The target was the ribosomal N-acetyltransferase YdaF from the Terrabacteria group.

Target sequence: MKQILTNFSKNFVEKRGIKWGIELKGTDGIIGTIGFQEWFHEHKRAELSYALFPNYWGKGYATEAVSKVISYGFKELDLTRIGAIVFIENKASNKLLTNLGFKKEGILRDYMYQNDVSFDTNLYSLLSVKP

Starting minibinder: SIYERLVGKNSELASKYLSEEEKKRYDKRVAFFLRFGDNEPLLKSFERLVEKENLTDKEIIESFDKMLEGMI

The two are predicted to dock like this:
């Protein structure tokens, strides 16, 4: 089963990020999004993010899309580090990242704020393979 | 719009259909979603799903909240 990634981000035009839609052949419209944000070209790093509609979970689509985007980031965007922040309680995403070789670097305390509440996130990173 | 009803500090659908505890969790997920930015294509595809499946307001918030649960 093939996924097709398409660019649609204003951040790509300004070179601060890049975002793709996740599509399956035979479905009308995208089933999720994936991409890089907070792309610091001078420091060769970016933050990974994705979302996928729940009726497409458990079928390997997220892993396939994330793997392709990681490879693209290292090979085509010349990144040396791909980061990700994840809610501590998001077990599926924490497991996906560790299964793909991300290292948990720690907890970002009060990193996010919404509706008068601050909350922590996990911080993960993946480094490109060195010669 | 479906977007305005789903996101924002005082989302109509979250306030109407989620418990206080569920709303706290939902708001954290929305903060993360808004950080990503450039979500218009995803939201347009979600609107198509809502229309195609003829989802009720309760089903709309539940489906969207579940999508956010899996987001990183």
């Amino acid at each position: 089963m093939k996924q097709i990634l398409t660019n649609f981000s204003k951040n790509f035009v300004e070179k601060r990020g890049i975002k793709w839609g996740i599509e399956l052949k035979g479905t009308d419209g995208i089933i999720g999004t994936i991409g890089f944000q907070e792309w610091f070209h001078e420091h060769k790093r970016a933050e990974l993010s994705y979302a996928l509609f729940p009726n497409y979970w458990g079928k390997g689509y997220a892993t396939e899309a994330v793997s392709k985007v990681i490879s693209y980031g290292f090979k085509e965007l010349d990144l040396t580090r791909i980061g990700a922040i994840v809610f501590i309680e998001n077990k599926a995403s924490n497991k996906l990242l560790t299964n793909l070789g991300f290292k948990k670097e720690g907890i970002l305390r009060d990193y996010m704020y919404q509706n008068d509440v601050s909350f922590d996130t996990n911080l993960y990173s993946l480094l490109s393979v060195k010669p | 719009s479906i977007y305005e009803r789903l996101v924002g500090k005082n989302s109509e659908l979250a306030s109407k259909y989620l418990s206080e505890e569920e709303k706290k969790r939902y708001d954290k997920r929305v903060a993360f979603f808004l950080r990503f930015g450039d979500n218009e294509p995803l939201l347009k595809s979600f609107e198509r799903l809502v229309e195609k499946e003829n989802l009720t307001d309760k089903e709309i918030i539940e489906s969207f909240d579940k999508m956010l649960e899996g987001m990183i």

Every structure and effect described here was computed, not measured.

The first variant changed binder Phe36 to Ser and Ile72 to Val. Phe36 had rested against target Lys19 and Ser49, while the C-terminal Ile72 had touched Ser49, Tyr50, Val86, Ser93 and Leu97. Predicted effect on binding: a large improvement, making this the working design. Ser36 and the Val72 backbone both hydrogen-bonded to target Ser49, and Val72 kept the packing against Tyr50 and Val86 and a backbone bond to Tyr50. Smaller side chains may have fitted better around Ser49, though neither edit was tested alone.

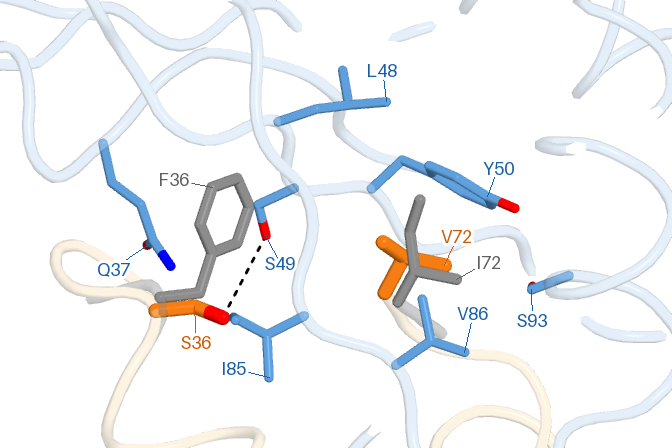
Phe36 to Ser and Ile72 to Val, with old side chains gray, new ones orange, and target residues including Ser49, Tyr50 and Val86 blue. Each close-up shows one of several predicted models, with close polar atoms joined by dashes; the text goes by what most predictions agree on, which may be fewer bonds.

Met67 to Phe altered a residue in binder helix 5 that lay against target Phe53 and Pro54. The model said this greatly weakened the interface. The ring added contacts with target Ala51 and Leu52, but binder Lys28, Ser36 and Val72 each lost an interaction, suggesting that its rigid bulk shifted the binder.

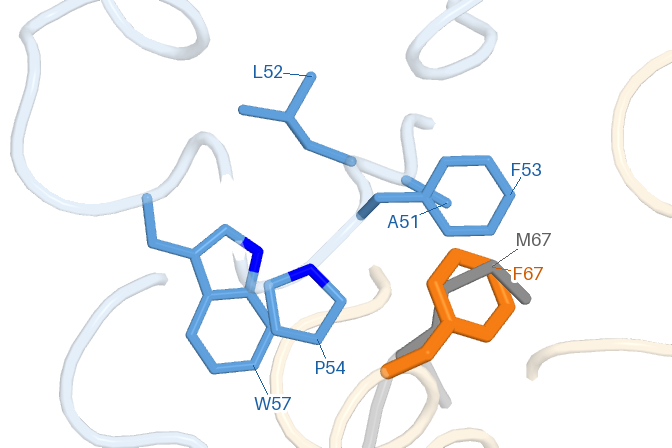
Met67 to Phe beside target Ala51, Leu52, Phe53 and Pro54.

In binder helix 3, Asp27 to Asn was paired with Phe32 to Tyr. Asp27 had hydrogen-bonded to target Asn115, and Phe32 had covered Ile85, Phe87 and Met112. When both edits were introduced, predicted binding declined. Asn27 kept its bond and Tyr32 added bonds to the backbone of target Val86 and Phe87, but binder Lys28 lost its salt bridge to target Glu89. Accommodating a hydroxyl at this hydrophobic patch may have cost more than it returned.

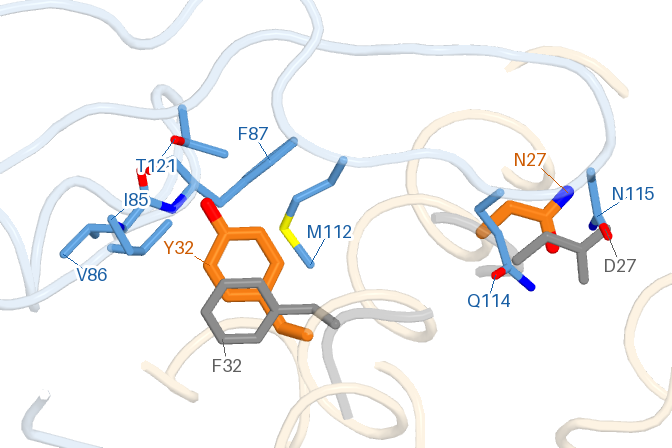
Asp27 to Asn and Phe32 to Tyr near target Val86, Phe87, Met112 and Asn115.

Ser63 to Tyr replaced a residue in binder helix 5 that only grazed target Pro54. The prediction read as a gain in affinity, and the edit joined the working design. Tyr63 lay against target Phe53 and Pro54 and hydrogen-bonded to Asn55. The ring probably covered nonpolar surface that serine was too short to reach.

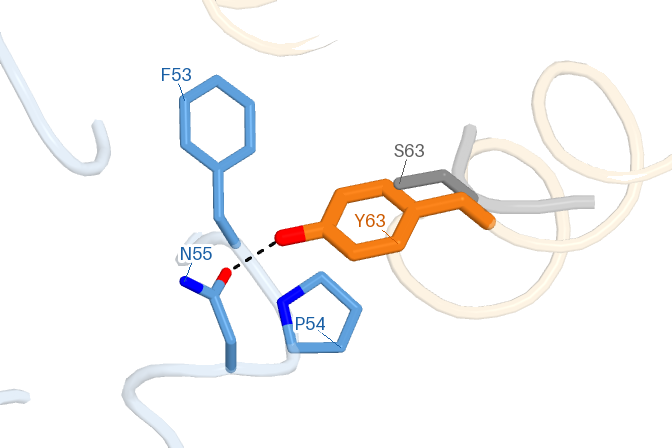
Ser63 to Tyr with target Phe53, Pro54 and Asn55.

Binder Phe32 to Ala came with Leu42 to Gly. Phe32 had sat on target Ile85, Phe87 and Met112, and Leu42, in helix 4, on target Gly32, Thr33 and Phe53. Expected effect on binding: a large impairment. The binder could not be placed reliably, so its new contacts were unknown. Both edits removed hydrophobic bulk, and glycine may also have loosened the helix.

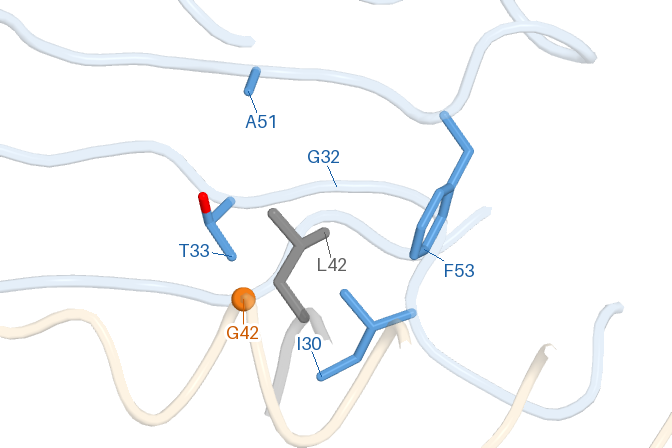
Leu42 to Gly near target Gly32, Thr33 and Phe53.

Phe46 to Leu changed another residue of binder helix 4 that touched target Phe53. In the model, the interface stayed about as strong, and the edit was not kept. Leucine still reached Phe53, so a nonpolar side chain without a ring seemed sufficient here.

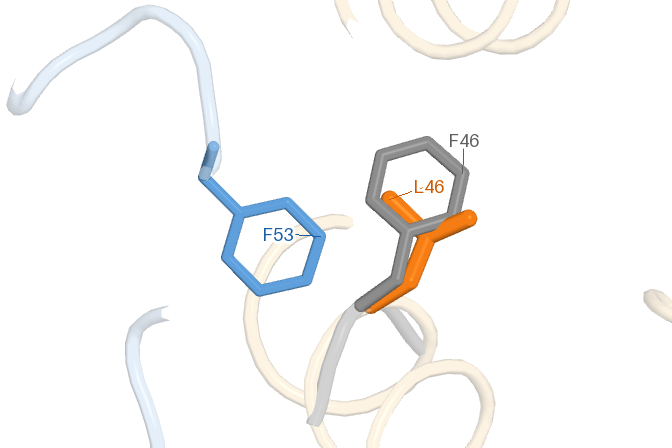
Phe46 to Leu beside target Phe53.

The next variant combined binder Lys28 to Arg and Lys66 to Glu. Lys28 had lain along target Phe87 and Phe119 and formed a salt bridge with Glu89, while Lys66 had leaned on target Pro54 and Trp57. With these edits in place, computed binding fell. Glu66 kept the same partners, but Arg28 retained only Phe119. Giving up contacts without replacing them may have hurt, although the charge reversal at position 66 could also have contributed.

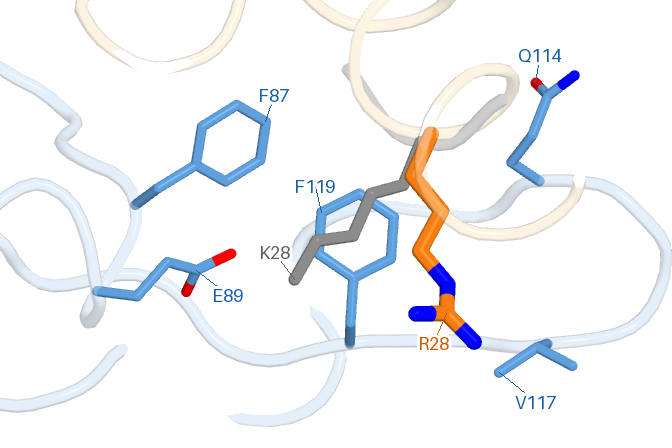
Lys28 to Arg near target Phe87, Glu89 and Phe119.

Binder Asp27 to Glu was tried with Arg48 to Glu. Asp27 had hydrogen-bonded to target Asn115, and Arg48, in helix 4, had just brushed target Gly29 and Ile30. The reading was probably no real difference in predicted affinity, and the working design stood. Glu27 preserved the bond, and Glu48 made no lasting contact. Both positions seemed peripheral enough to tolerate these edits.

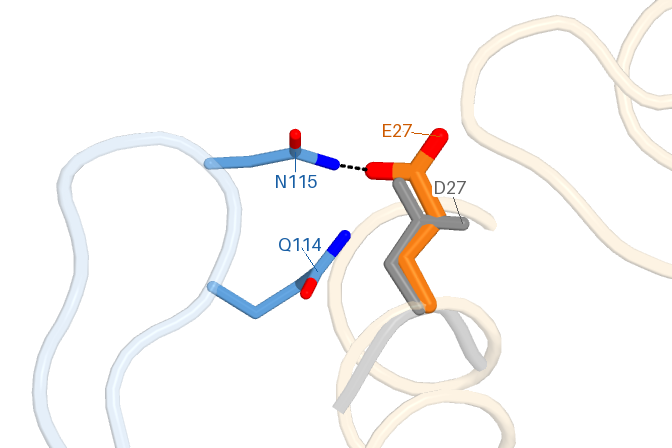
Asp27 to Glu with target Gln114 and Asn115.

Binder Lys28 to Leu accompanied Leu42 to Met. The lysine had engaged target Phe87, Glu89 and Phe119, and the leucine had met Gly32, Thr33 and Phe53. Modelled effect on binding: a severe impairment. No dependable arrangement of the complex emerged, leaving no contacts to explain the result. A nonpolar residue near target Glu89 or a longer one at binder position 42 might have fitted poorly.

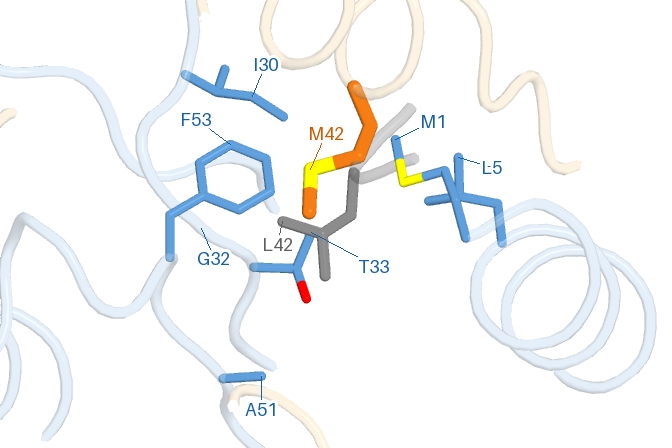
Leu42 to Met among target Ile30, Gly32, Thr33 and Phe53.

Another variant changed binder Ala31 to Val and Lys66 to Trp. Ala31, in helix 3, had touched target Gln114, and Lys66 had touched target Pro54 and Trp57. The model indicated a much weaker interface and was unsure where the binder sat. Both edits added bulk, so crowding was plausible, as was a cost from valine's lower preference for helices.

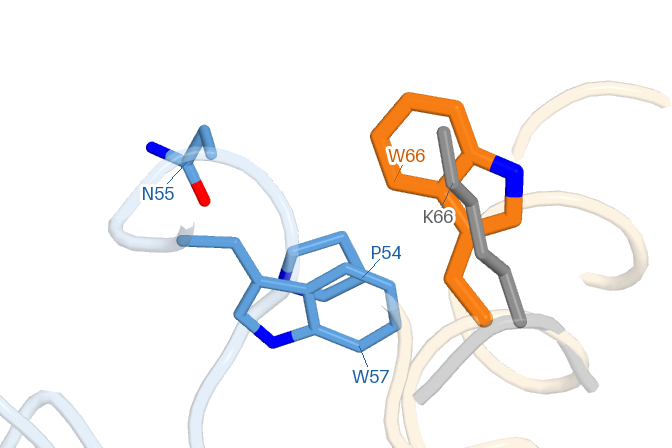
Lys66 to Trp, laid onto the working design's pose, near target Pro54, Asn55 and Trp57.

Lys28 to Asn and Phe32 to Met both fell in binder helix 3. Lys28 had contacted target Phe87, Glu89 and Phe119, and Phe32 had covered target Ile85, Phe87 and Met112. When the pair was introduced, predicted binding held steady, and the variant was set aside. Asn28 met target Met112, Gln114 and Phe119 and hydrogen-bonded to the Val117 backbone, while Met32 stayed on Phe87 and Met112. The new contacts may have offset the missing salt bridge.

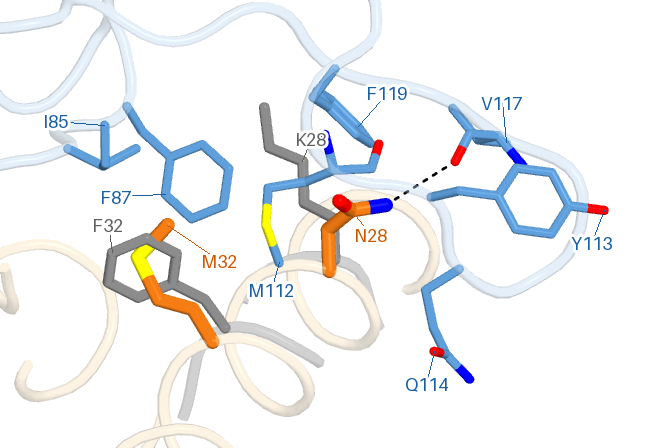
Lys28 to Asn and Phe32 to Met among target Phe87, Met112, Gln114, Val117 and Phe119.

Binder Phe32 to Met then appeared with Gly70 to Ala. Phe32 had occupied the same target patch, and the backbone of Gly70, in helix 5, had hydrogen-bonded to target Asn90 and Ser93. The prediction pointed to a gain in affinity, and both edits entered the working design. Met32 held target Ile85, Phe87 and Met112, while Ala70 kept the backbone bonds and reached target Trp57. The added methyl may have improved packing and steadied the helix, but its share of the gain was not isolated.

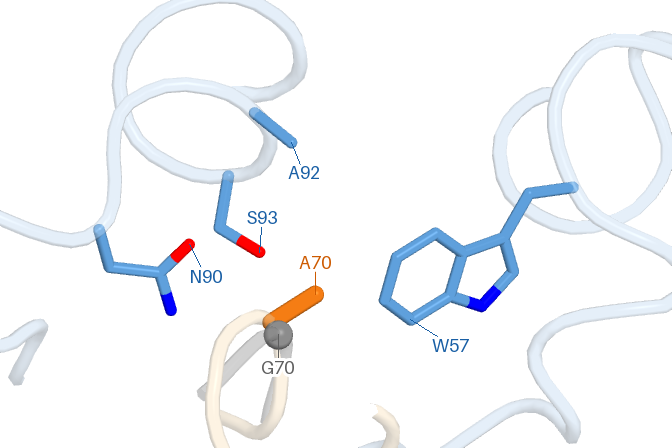
Gly70 to Ala with target Trp57, Asn90, Ala92 and Ser93.

Tyr63 to Asp replaced the binder residue that lay on target Phe53 and Pro54 and bonded to Asn55. Predicted effect on binding: a large impairment. Asp63 made no persistent contact with the target. Like the original serine, it was probably too short and polar to cover this surface.

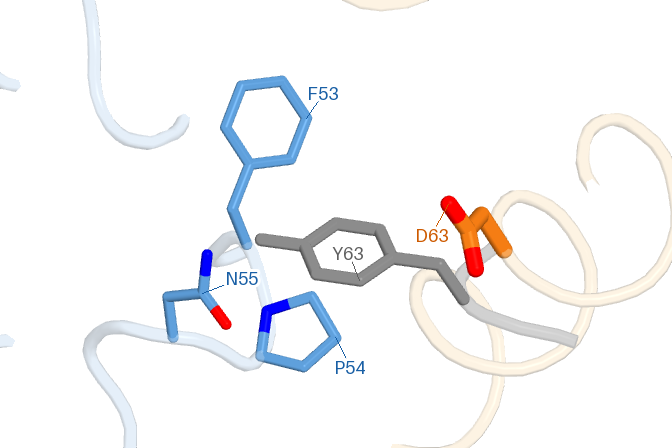
Tyr63 to Asp with target Phe53, Pro54 and Asn55.

Binder Leu49 to Ile was combined with Ala70 to His. Leu49, in helix 4, had no consistent target partner, while Ala70 had touched target Trp57 and bonded through its backbone to Asn90 and Ser93. The modelled interface was about as strong as before, and neither edit was kept. Ile49 reached target Phe53, and His70 added target Ala92 to alanine's contacts. There seemed to be room for a larger residue at position 70, but the extra contacts brought no evident benefit.

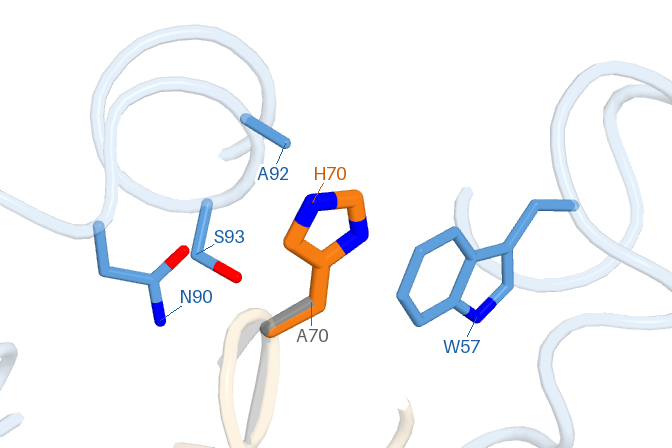
Ala70 to His near target Trp57, Asn90, Ala92 and Ser93.

Binder Lys28 to Phe came with Lys66 to Val. The first lysine had met target Phe87, Glu89 and Phe119, and the second Pro54 and Trp57. Once both were replaced, expected binding dropped sharply. The binder's placement was too uncertain to assign contacts. Both sites may have suited flexible, polar-tipped side chains better than hydrophobic ones, though either edit alone could have been responsible.

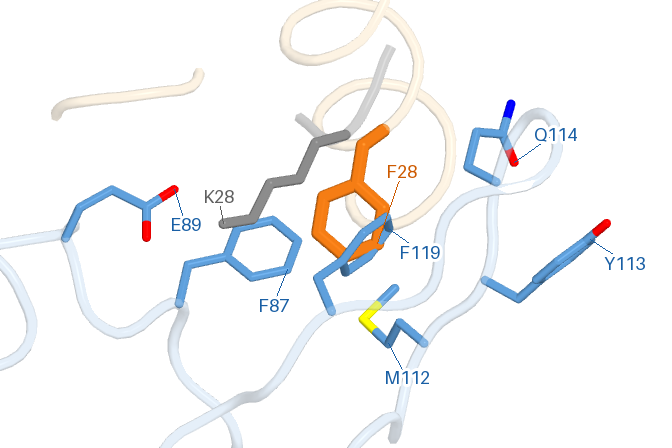
Lys28 to Phe, laid onto the working design's pose, near target Phe87, Glu89 and Phe119.

Glu69 to Gln and Val72 to Gln altered the binder's C-terminal end. The Glu69 backbone had bonded to target Asn90, while Val72 had made backbone bonds to target Ser49 and Tyr50 and nestled against Tyr50 and Val86. The prediction read as a large loss in affinity, and it yielded no trustworthy bound structure. A longer, polar residue may have been unsuited to valine's niche, although the effect of the edit at position 69 could not be separated out.

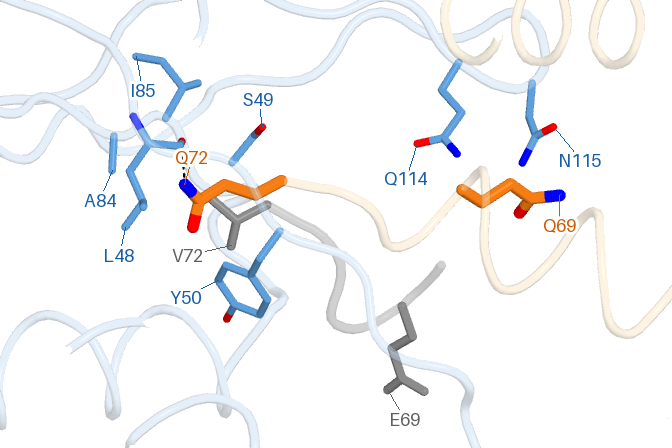
Glu69 to Gln and Val72 to Gln, with target residues including Ser49, Tyr50 and Ile85.

The best design overall carried Phe32 to Met, Phe36 to Ser, Ser63 to Tyr, Gly70 to Ala and Ile72 to Val. Its interface was confidently modelled, and it was predicted to bind far better than the starting design.

Final sequence: SIYERLVGKNSELASKYLSEEEKKRYDKRVAMFLRSGDNEPLLKSFERLVEKENLTDKEIIEYFDKMLEAMV

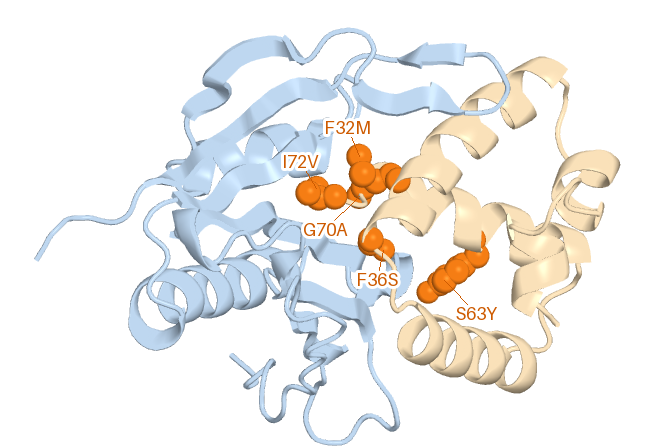
The whole final complex, with the target pale blue, the binder pale orange, and side chains that differ from the start as orange spheres.

The predictions favored broad nonpolar coverage of target Phe53 and Pro54, supplied by binder Leu42, Phe46, Tyr63 and Met67. Single edits gave the clearest guidance here: tyrosine rather than a short polar residue at 63, flexible methionine rather than phenylalanine at 67, and either leucine or phenylalanine at 46. Against target Ile85, Phe87 and Met112, they favored methionine or phenylalanine at binder position 32, with lysine at 28, or asparagine there when paired with Met32. They also favored serine at binder position 36 together with valine at 72, and a C-terminal backbone bonded to target Ser49, Tyr50, Asn90 and Ser93. Alanine or histidine at binder position 70 could reach target Trp57.

Further cautions came from paired edits and were less certain. The predictions disfavored variants with alanine or tyrosine at binder position 32, arginine or a hydrophobic residue at 28, glutamine at 72, or any tested replacement of Leu42 or Lys66. New contacts alone did not ensure a predicted gain, particularly when established ones were lost elsewhere.